Scientist: A tryptophan stands out in a loop of this site, on a LexA family protein from Tepidiforma. We start with an antibody Fv, its heavy chain (HC) and light chain (LC) each numbered sequentially.

The target: MRPLVSDLELLRAIAAHIEEHGVPPTYRELAQRVGIRHVSVAFYGTCRLIDRGWVRMAWFARSRAIRITDAGRAALDSATPAEVTA

The starting Fv: VH: QVQLQESGPGLVKPSETLSLTCTVSGYSINNYQYWGWIRQPPGKGLEWIGSIEQRESTKYNPSLKTRVTISVDTSKNQFSLKLSSVTAADTAVYYCARLHVNYDASKGLYDVVLLIWGQGTMVTVSS VL: QSALTQPPSASGSPGQSVTISCTGTSSNIGGYGYVSWYQQHPGKAPKLMIYEDSNRMSGVPDRFSGSKSGNTASLTVSGLQAEDEADYYCSSVTSSNNLVFGGGTKLTVL

What surrounds that tryptophan?

Colleague: It is target W59, in a loop with F60 and R62, and both antibody chains reach it. Nearby target helices present Y27, F43, Y44 and the acidic D51. All structures and outcomes here are computed, so real binding may differ. Each round mutates the template, our best design so far, and is compared with it.

Scientist: What happens with HC Q33N, R55M and Y110I?

Colleague: They come out behind in the prediction. In CDR-H1, Q33 hydrogen-bonds to target D51, while Y110 in CDR-H3 lies against target W59 and R62 and bonds to their backbone. Asparagine is shorter, and isoleucine has no hydroxyl. That may outweigh removing the CDR-H2 charge at R55, close to target R56, but the variant has no reliable pose to check.

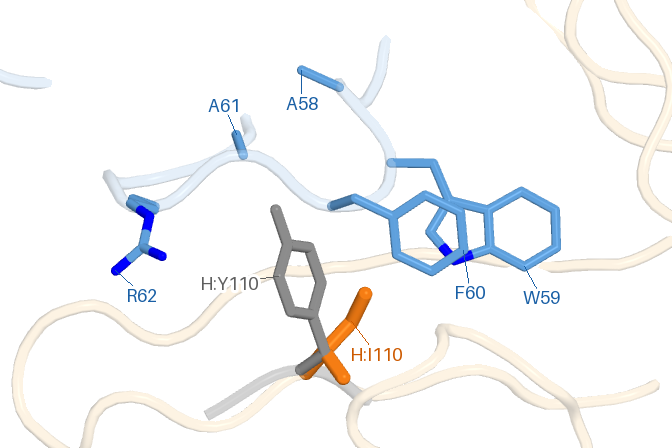
HC Y110I near target W59 and R62, with the old side chain gray, the new one orange and target residues blue. Throughout, dashed lines are the polar contacts of just the one model drawn; some don't hold up in repeat predictions, and the text doesn't count them.

Scientist: How about LC Y51M?

Colleague: The prediction puts it behind. This framework tyrosine rests against target F43, and with methionine the model cannot place the antibody confidently. A flexible chain is probably a poor substitute for a flat ring beside that phenylalanine.

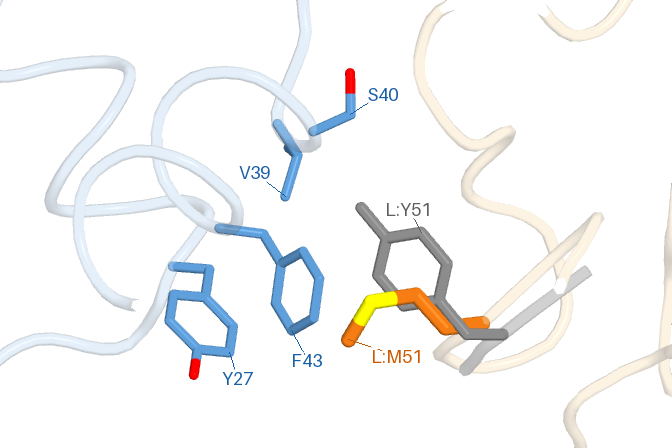
LC Y51M with target Y27, V39 and F43.

Scientist: And HC Y32N and E56G with LC M57P?

Colleague: That set falls behind too. HC Y32 in CDR-H1 covers target G53, R56 and T69, HC E56 in CDR-H2 skims the W59 loop, and LC M57 in CDR-L2 meets target F43 and Y44. All the replacements are smaller, and glycine and proline also alter backbone flexibility. The pose becomes uncertain, with no single mutation identifiable as the cause.

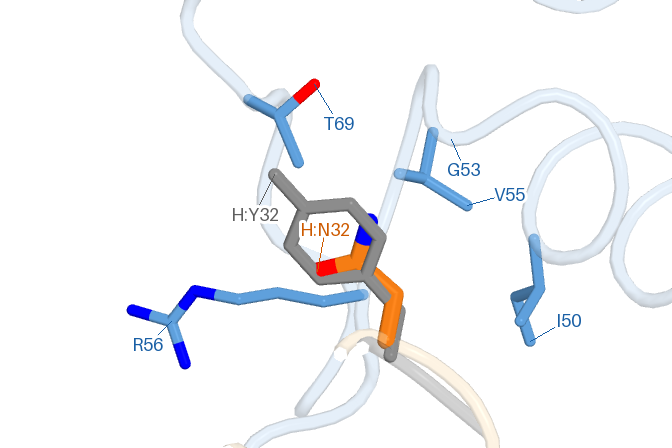
HC Y32N beside target G53, R56 and T69.

Scientist: What does HC N30L do?

Colleague: It comes out behind, without a dependable pose. This CDR-H1 asparagine hydrogen-bonds to the backbone of target I50 and D51. Leucine is similar in size but its side chain cannot make such bonds, which suggests polarity matters here.

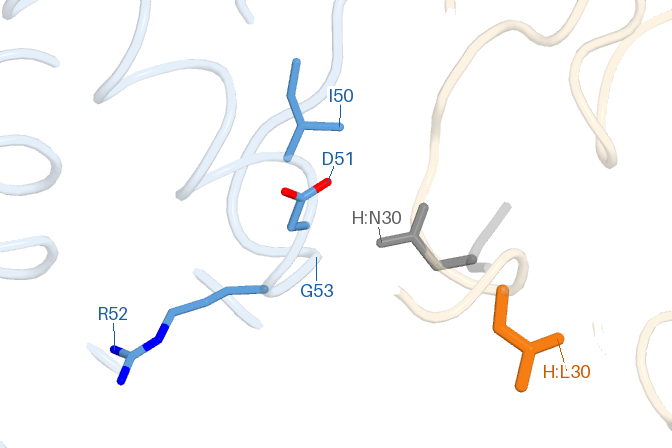
HC N30L laid onto the template's pose, near target I50 and D51.

Scientist: Suppose we combine HC Y34L, K59W and H100G.

Colleague: The combination trails in the prediction. Y34 in CDR-H1 touches target W59 and bonds to its backbone, and K59 in CDR-H2 lies along target W59 and F60. H100 in CDR-H3 bonds to target Y27 and contacts F43 and C47. No clear pose emerges; stripping out polar rings while adding bulk elsewhere could disturb both patches.

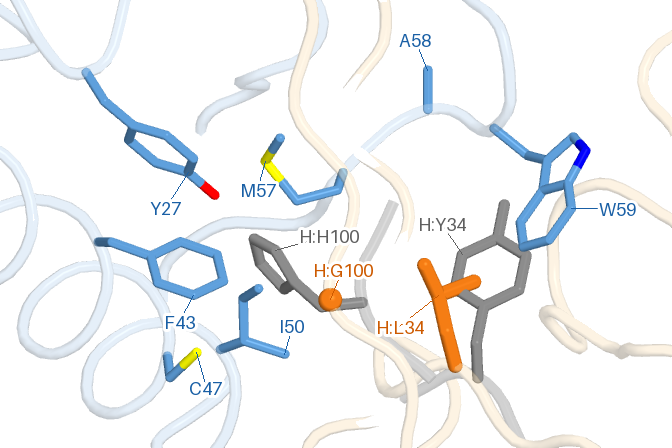
HC H100G and Y34L with target Y27, F43, C47 and W59.

Scientist: Where do HC R55L, S57A and Y110D land?

Colleague: Behind the template, with placement unresolved. Leucine removes the like charge near target R56, and S57 in CDR-H2 only grazes target F60. Aspartate at 110 might seem suited to target R62, but it gives up the ring against target W59. That is a plausible cost, though untested alone.

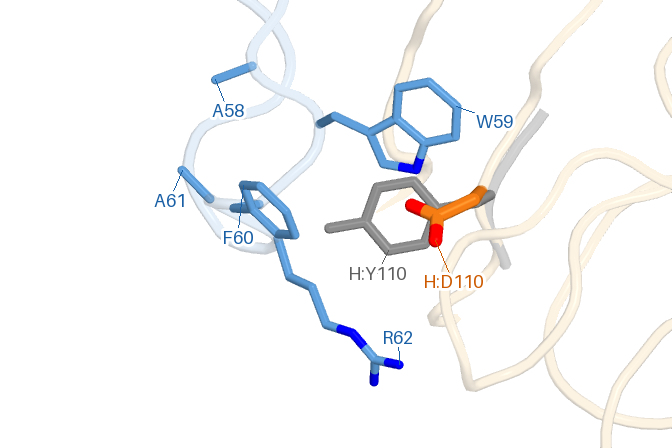
HC Y110D laid onto the template's pose, near target W59 and R62.

Scientist: What about HC N30Y, R98K and Y110F?

Colleague: They also come out behind. R98 in CDR-H3 forms a salt bridge with target D51; lysine keeps the charge but changes reach and geometry. Tyrosine at 30 replaces a compact backbone-binding amide, and phenylalanine at 110 lacks the hydroxyl. Several polar contacts are at risk together, and no trustworthy pose separates them.

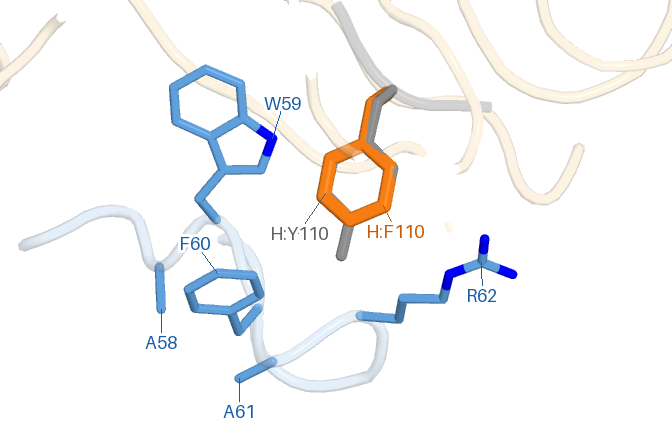
HC Y110F laid onto the template's pose, beside target W59 and R62.

Scientist: How does HC N102F fare?

Colleague: The model ranks it behind. This CDR-H3 asparagine nestles against target Y27 and M57. Those neighbors might welcome a hydrophobic ring, yet the variant has no convincing pose. I suspect the space is too tight, or the loop needs asparagine for its shape.

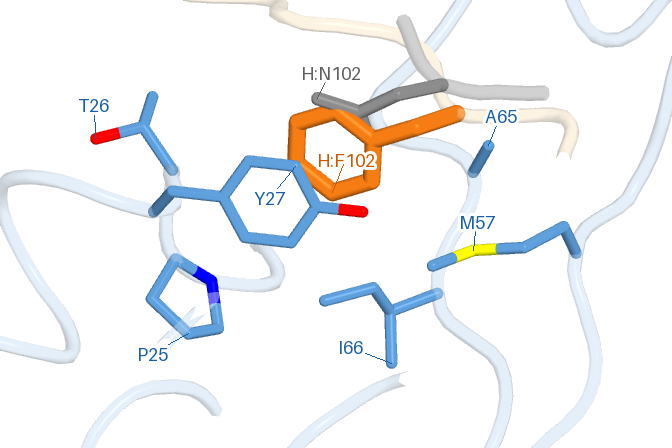
HC N102F near target Y27 and M57.

Scientist: And HC N102F together with HC Y32S and S51D?

Colleague: Behind again, with an uncertain pose. Serine removes the ring over target G53, R56 and T69, while aspartate puts a charge in CDR-H2 where S51 just brushes target W59. Since N102F trails by itself, this says little about either companion.

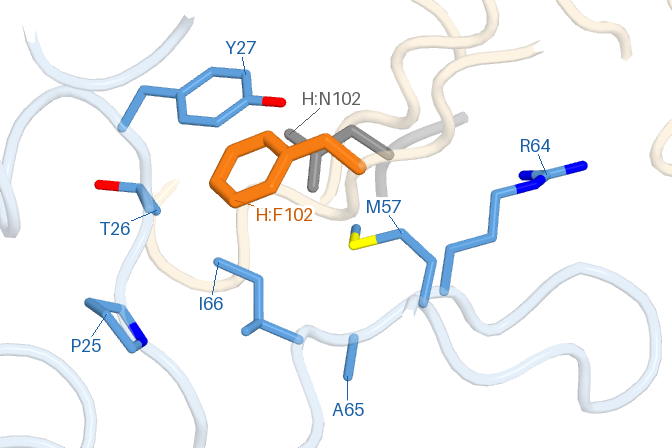
HC N102F with target Y27, M57 and A65.

Scientist: What comes of HC H100W?

Colleague: It ends up behind in the prediction. Histidine fits against target F43 and C47 while bonding to target Y27. Tryptophan can donate a hydrogen bond too, but it is larger and holds its nitrogen differently. No firm pose results, perhaps because the spot needs a compact polar ring.

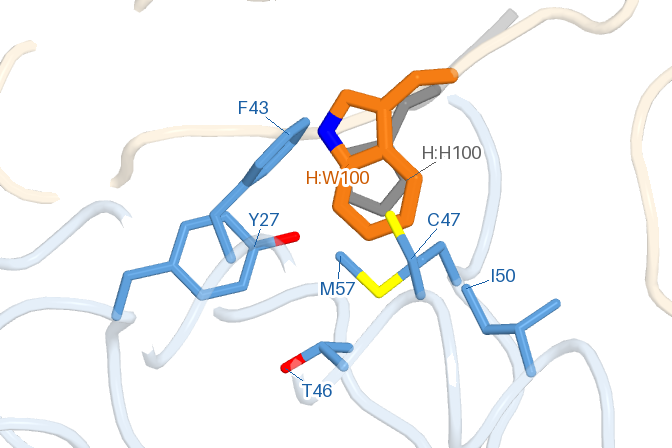
HC H100W among target Y27, F43 and C47.

Scientist: What does LC N97Y give?

Colleague: It comes out ahead in the prediction and becomes the template. The CDR-L3 asparagine offers a hydrogen bond to target W59. Tyrosine instead packs against target W59 and F60 and bonds to R62. Elsewhere, HC A105 gains contact with target R64, and HC K59 loses its contact with target W59. Covering the loop's aromatic pair likely outweighs the lost bond.

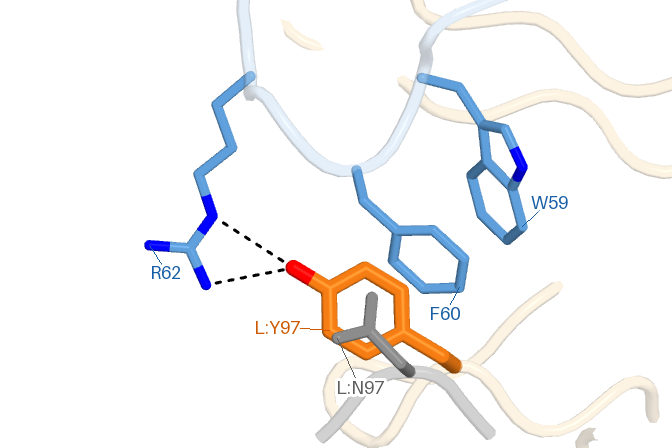
LC N97Y with target W59, F60 and R62.

Scientist: From there, what about HC Y32F and V101R with LC Y51L?

Colleague: They fall far behind, and the pose is unclear. HC V101 in CDR-H3 sits against target W59, so arginine brings length and charge to a nonpolar contact. LC Y51L removes the ring beside target F43, as methionine does, and HC Y32F drops a hydroxyl. Any of them could contribute.

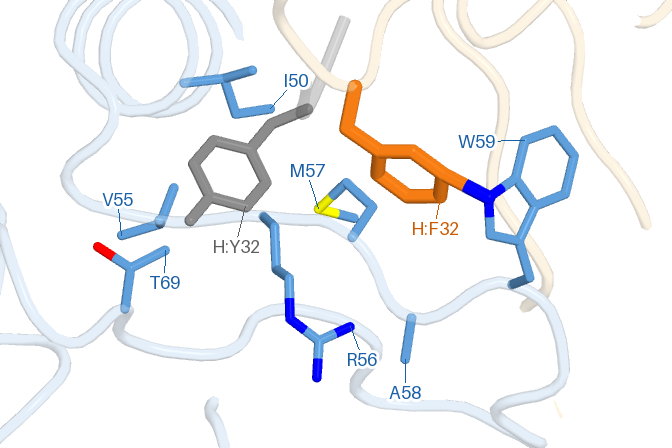
HC Y32F near target R56 and T69.

Scientist: And HC K59E and Y110W with LC S58N?

Colleague: The prediction places these behind. In this template HC K59 contacts target F60, and HC Y110 simply packs against target W59. LC S58 in CDR-L2 touches target Y44 and bonds to it through the backbone. Charge reversal or tryptophan's bulk might upset the fit, but without a credible pose that remains a guess.

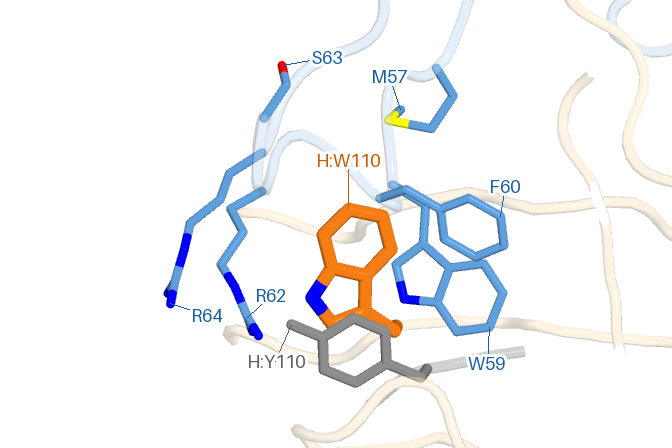
HC Y110W beside target W59, F60 and R62.

Scientist: What if LC S58N comes with HC L99I and LC N55E?

Colleague: This set comes out far ahead in the prediction, and the template takes on all three. In CDR-L2, E55 packs against target V39, which asparagine hardly reaches, perhaps thanks to its extra methylene. LC N58 keeps serine's contacts with target Y44. HC position 99 in CDR-H3 makes no stable target contact either way, but HC V113 now meets target F43. The antibody may sit better on that helix, though these modest changes neither fully explain the gain nor single out a mutation.

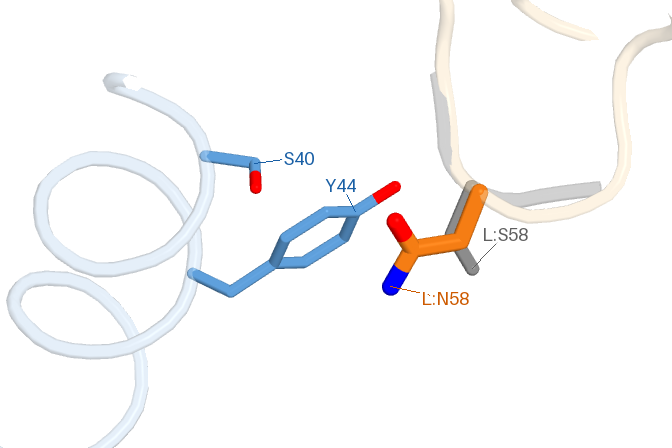
LC S58N with target S40 and Y44.

Scientist: How do HC A105S, Y110W and L115I compare?

Colleague: They land far behind, with no settled pose. All lie in CDR-H3: A105 now only skims target R64, Y110 contacts target W59, and L115 contacts target F43. Serine adds polarity, tryptophan adds bulk, and isoleucine branches closer to the backbone. Y110W recurs in trailing sets, which makes it a suspect without isolating it.

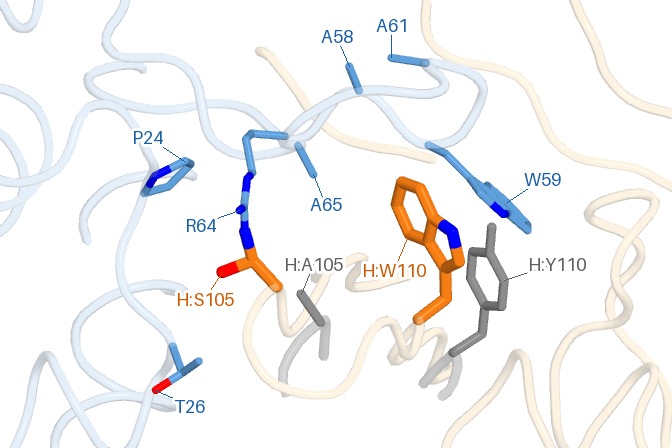
HC Y110W and A105S near target W59 and R64.

Scientist: What about HC Y103F?

Colleague: The prediction leaves it far behind. This CDR-H3 tyrosine lies against target W59, R62 and S63. Phenylalanine keeps R62 and S63 but loses W59, and HC Y34 loses its hydrogen bond to that tryptophan too. The hydroxyl makes no evident bond to the target, so it may help indirectly, by organizing the side chains around W59.

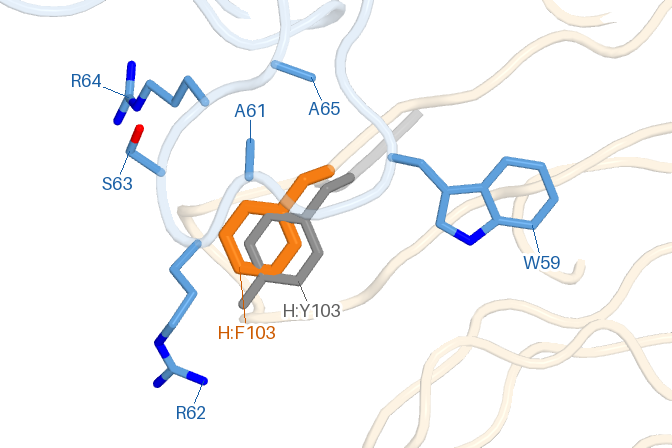
HC Y103F with target W59, R62 and S63.

Scientist: And LC Y97S?

Colleague: It comes out far behind. Tyrosine here spans target W59 and F60, whereas serine touches only F60. HC Y34 shifts its hydrogen bond from the target W59 side chain to the backbone, HC S51 meets that tryptophan, and HC E56 meets target A58. Those additions apparently cannot replace the ring, consistent with tyrosine also beating asparagine here.

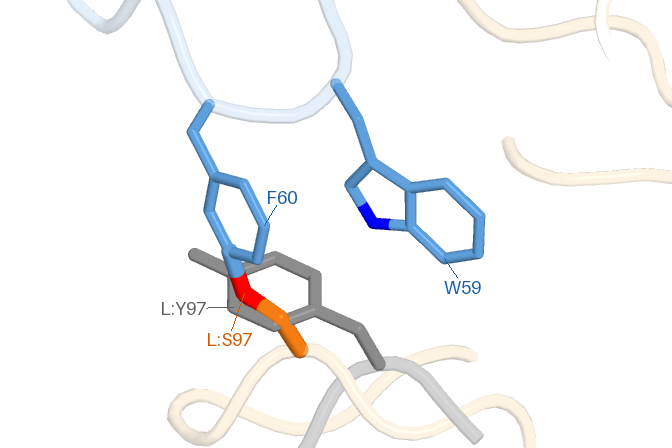
LC Y97S beside target W59 and F60.

Scientist: Which design is best overall?

Colleague: The one carrying HC L99I and LC N55E, S58N and N97Y. It is far ahead of the start in the prediction, with a confidently modelled interface.

Its sequence: VH: QVQLQESGPGLVKPSETLSLTCTVSGYSINNYQYWGWIRQPPGKGLEWIGSIEQRESTKYNPSLKTRVTISVDTSKNQFSLKLSSVTAADTAVYYCARIHVNYDASKGLYDVVLLIWGQGTMVTVSS VL: QSALTQPPSASGSPGQSVTISCTGTSSNIGGYGYVSWYQQHPGKAPKLMIYEDSERMNGVPDRFSGSKSGNTASLTVSGLQAEDEADYYCSSVTSSYNLVFGGGTKLTVL

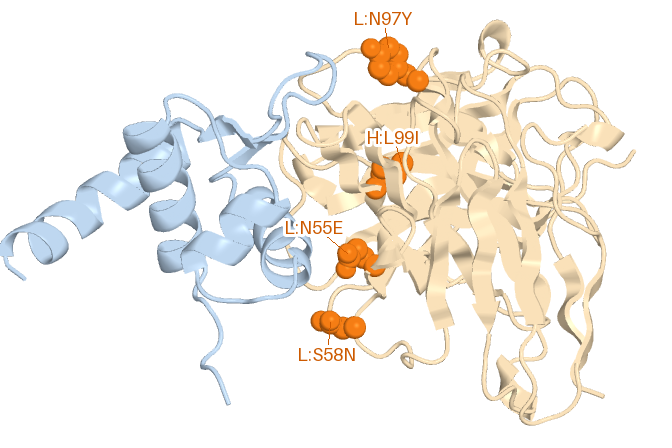
The whole final complex, with the target pale blue, the binder pale orange and side chains that differ from the start as orange spheres.

Scientist: So what does this target want from a binder?

Colleague: The predictions favor enclosing target W59 with tyrosines at HC 34, 103 and 110 and LC 97, backed by valines at HC 101 and 112. The clearest evidence is for LC Y97, whose ring also covers target F60, and HC Y103, which appears to need its hydroxyl.

Around target F43 and Y27, they favor an aromatic LC Y51, compact polar HC H100 and N102, and nonpolar support from HC V113 and L115 and LC M57. LC E55 and N58 meet target V39 and Y44, and are supported only as a set with HC I99. Target D51 is held by polar partners: HC N30 at the backbone, HC Q33 by a hydrogen bond and HC R98 by a salt bridge.

The predictions argue against larger rings at HC 100 or 102, leucine at HC 30, phenylalanine at HC 103, and giving up tyrosine at LC 51 or 97. Replacing HC Y32 or Y110 looks risky too, though those positions change only alongside others.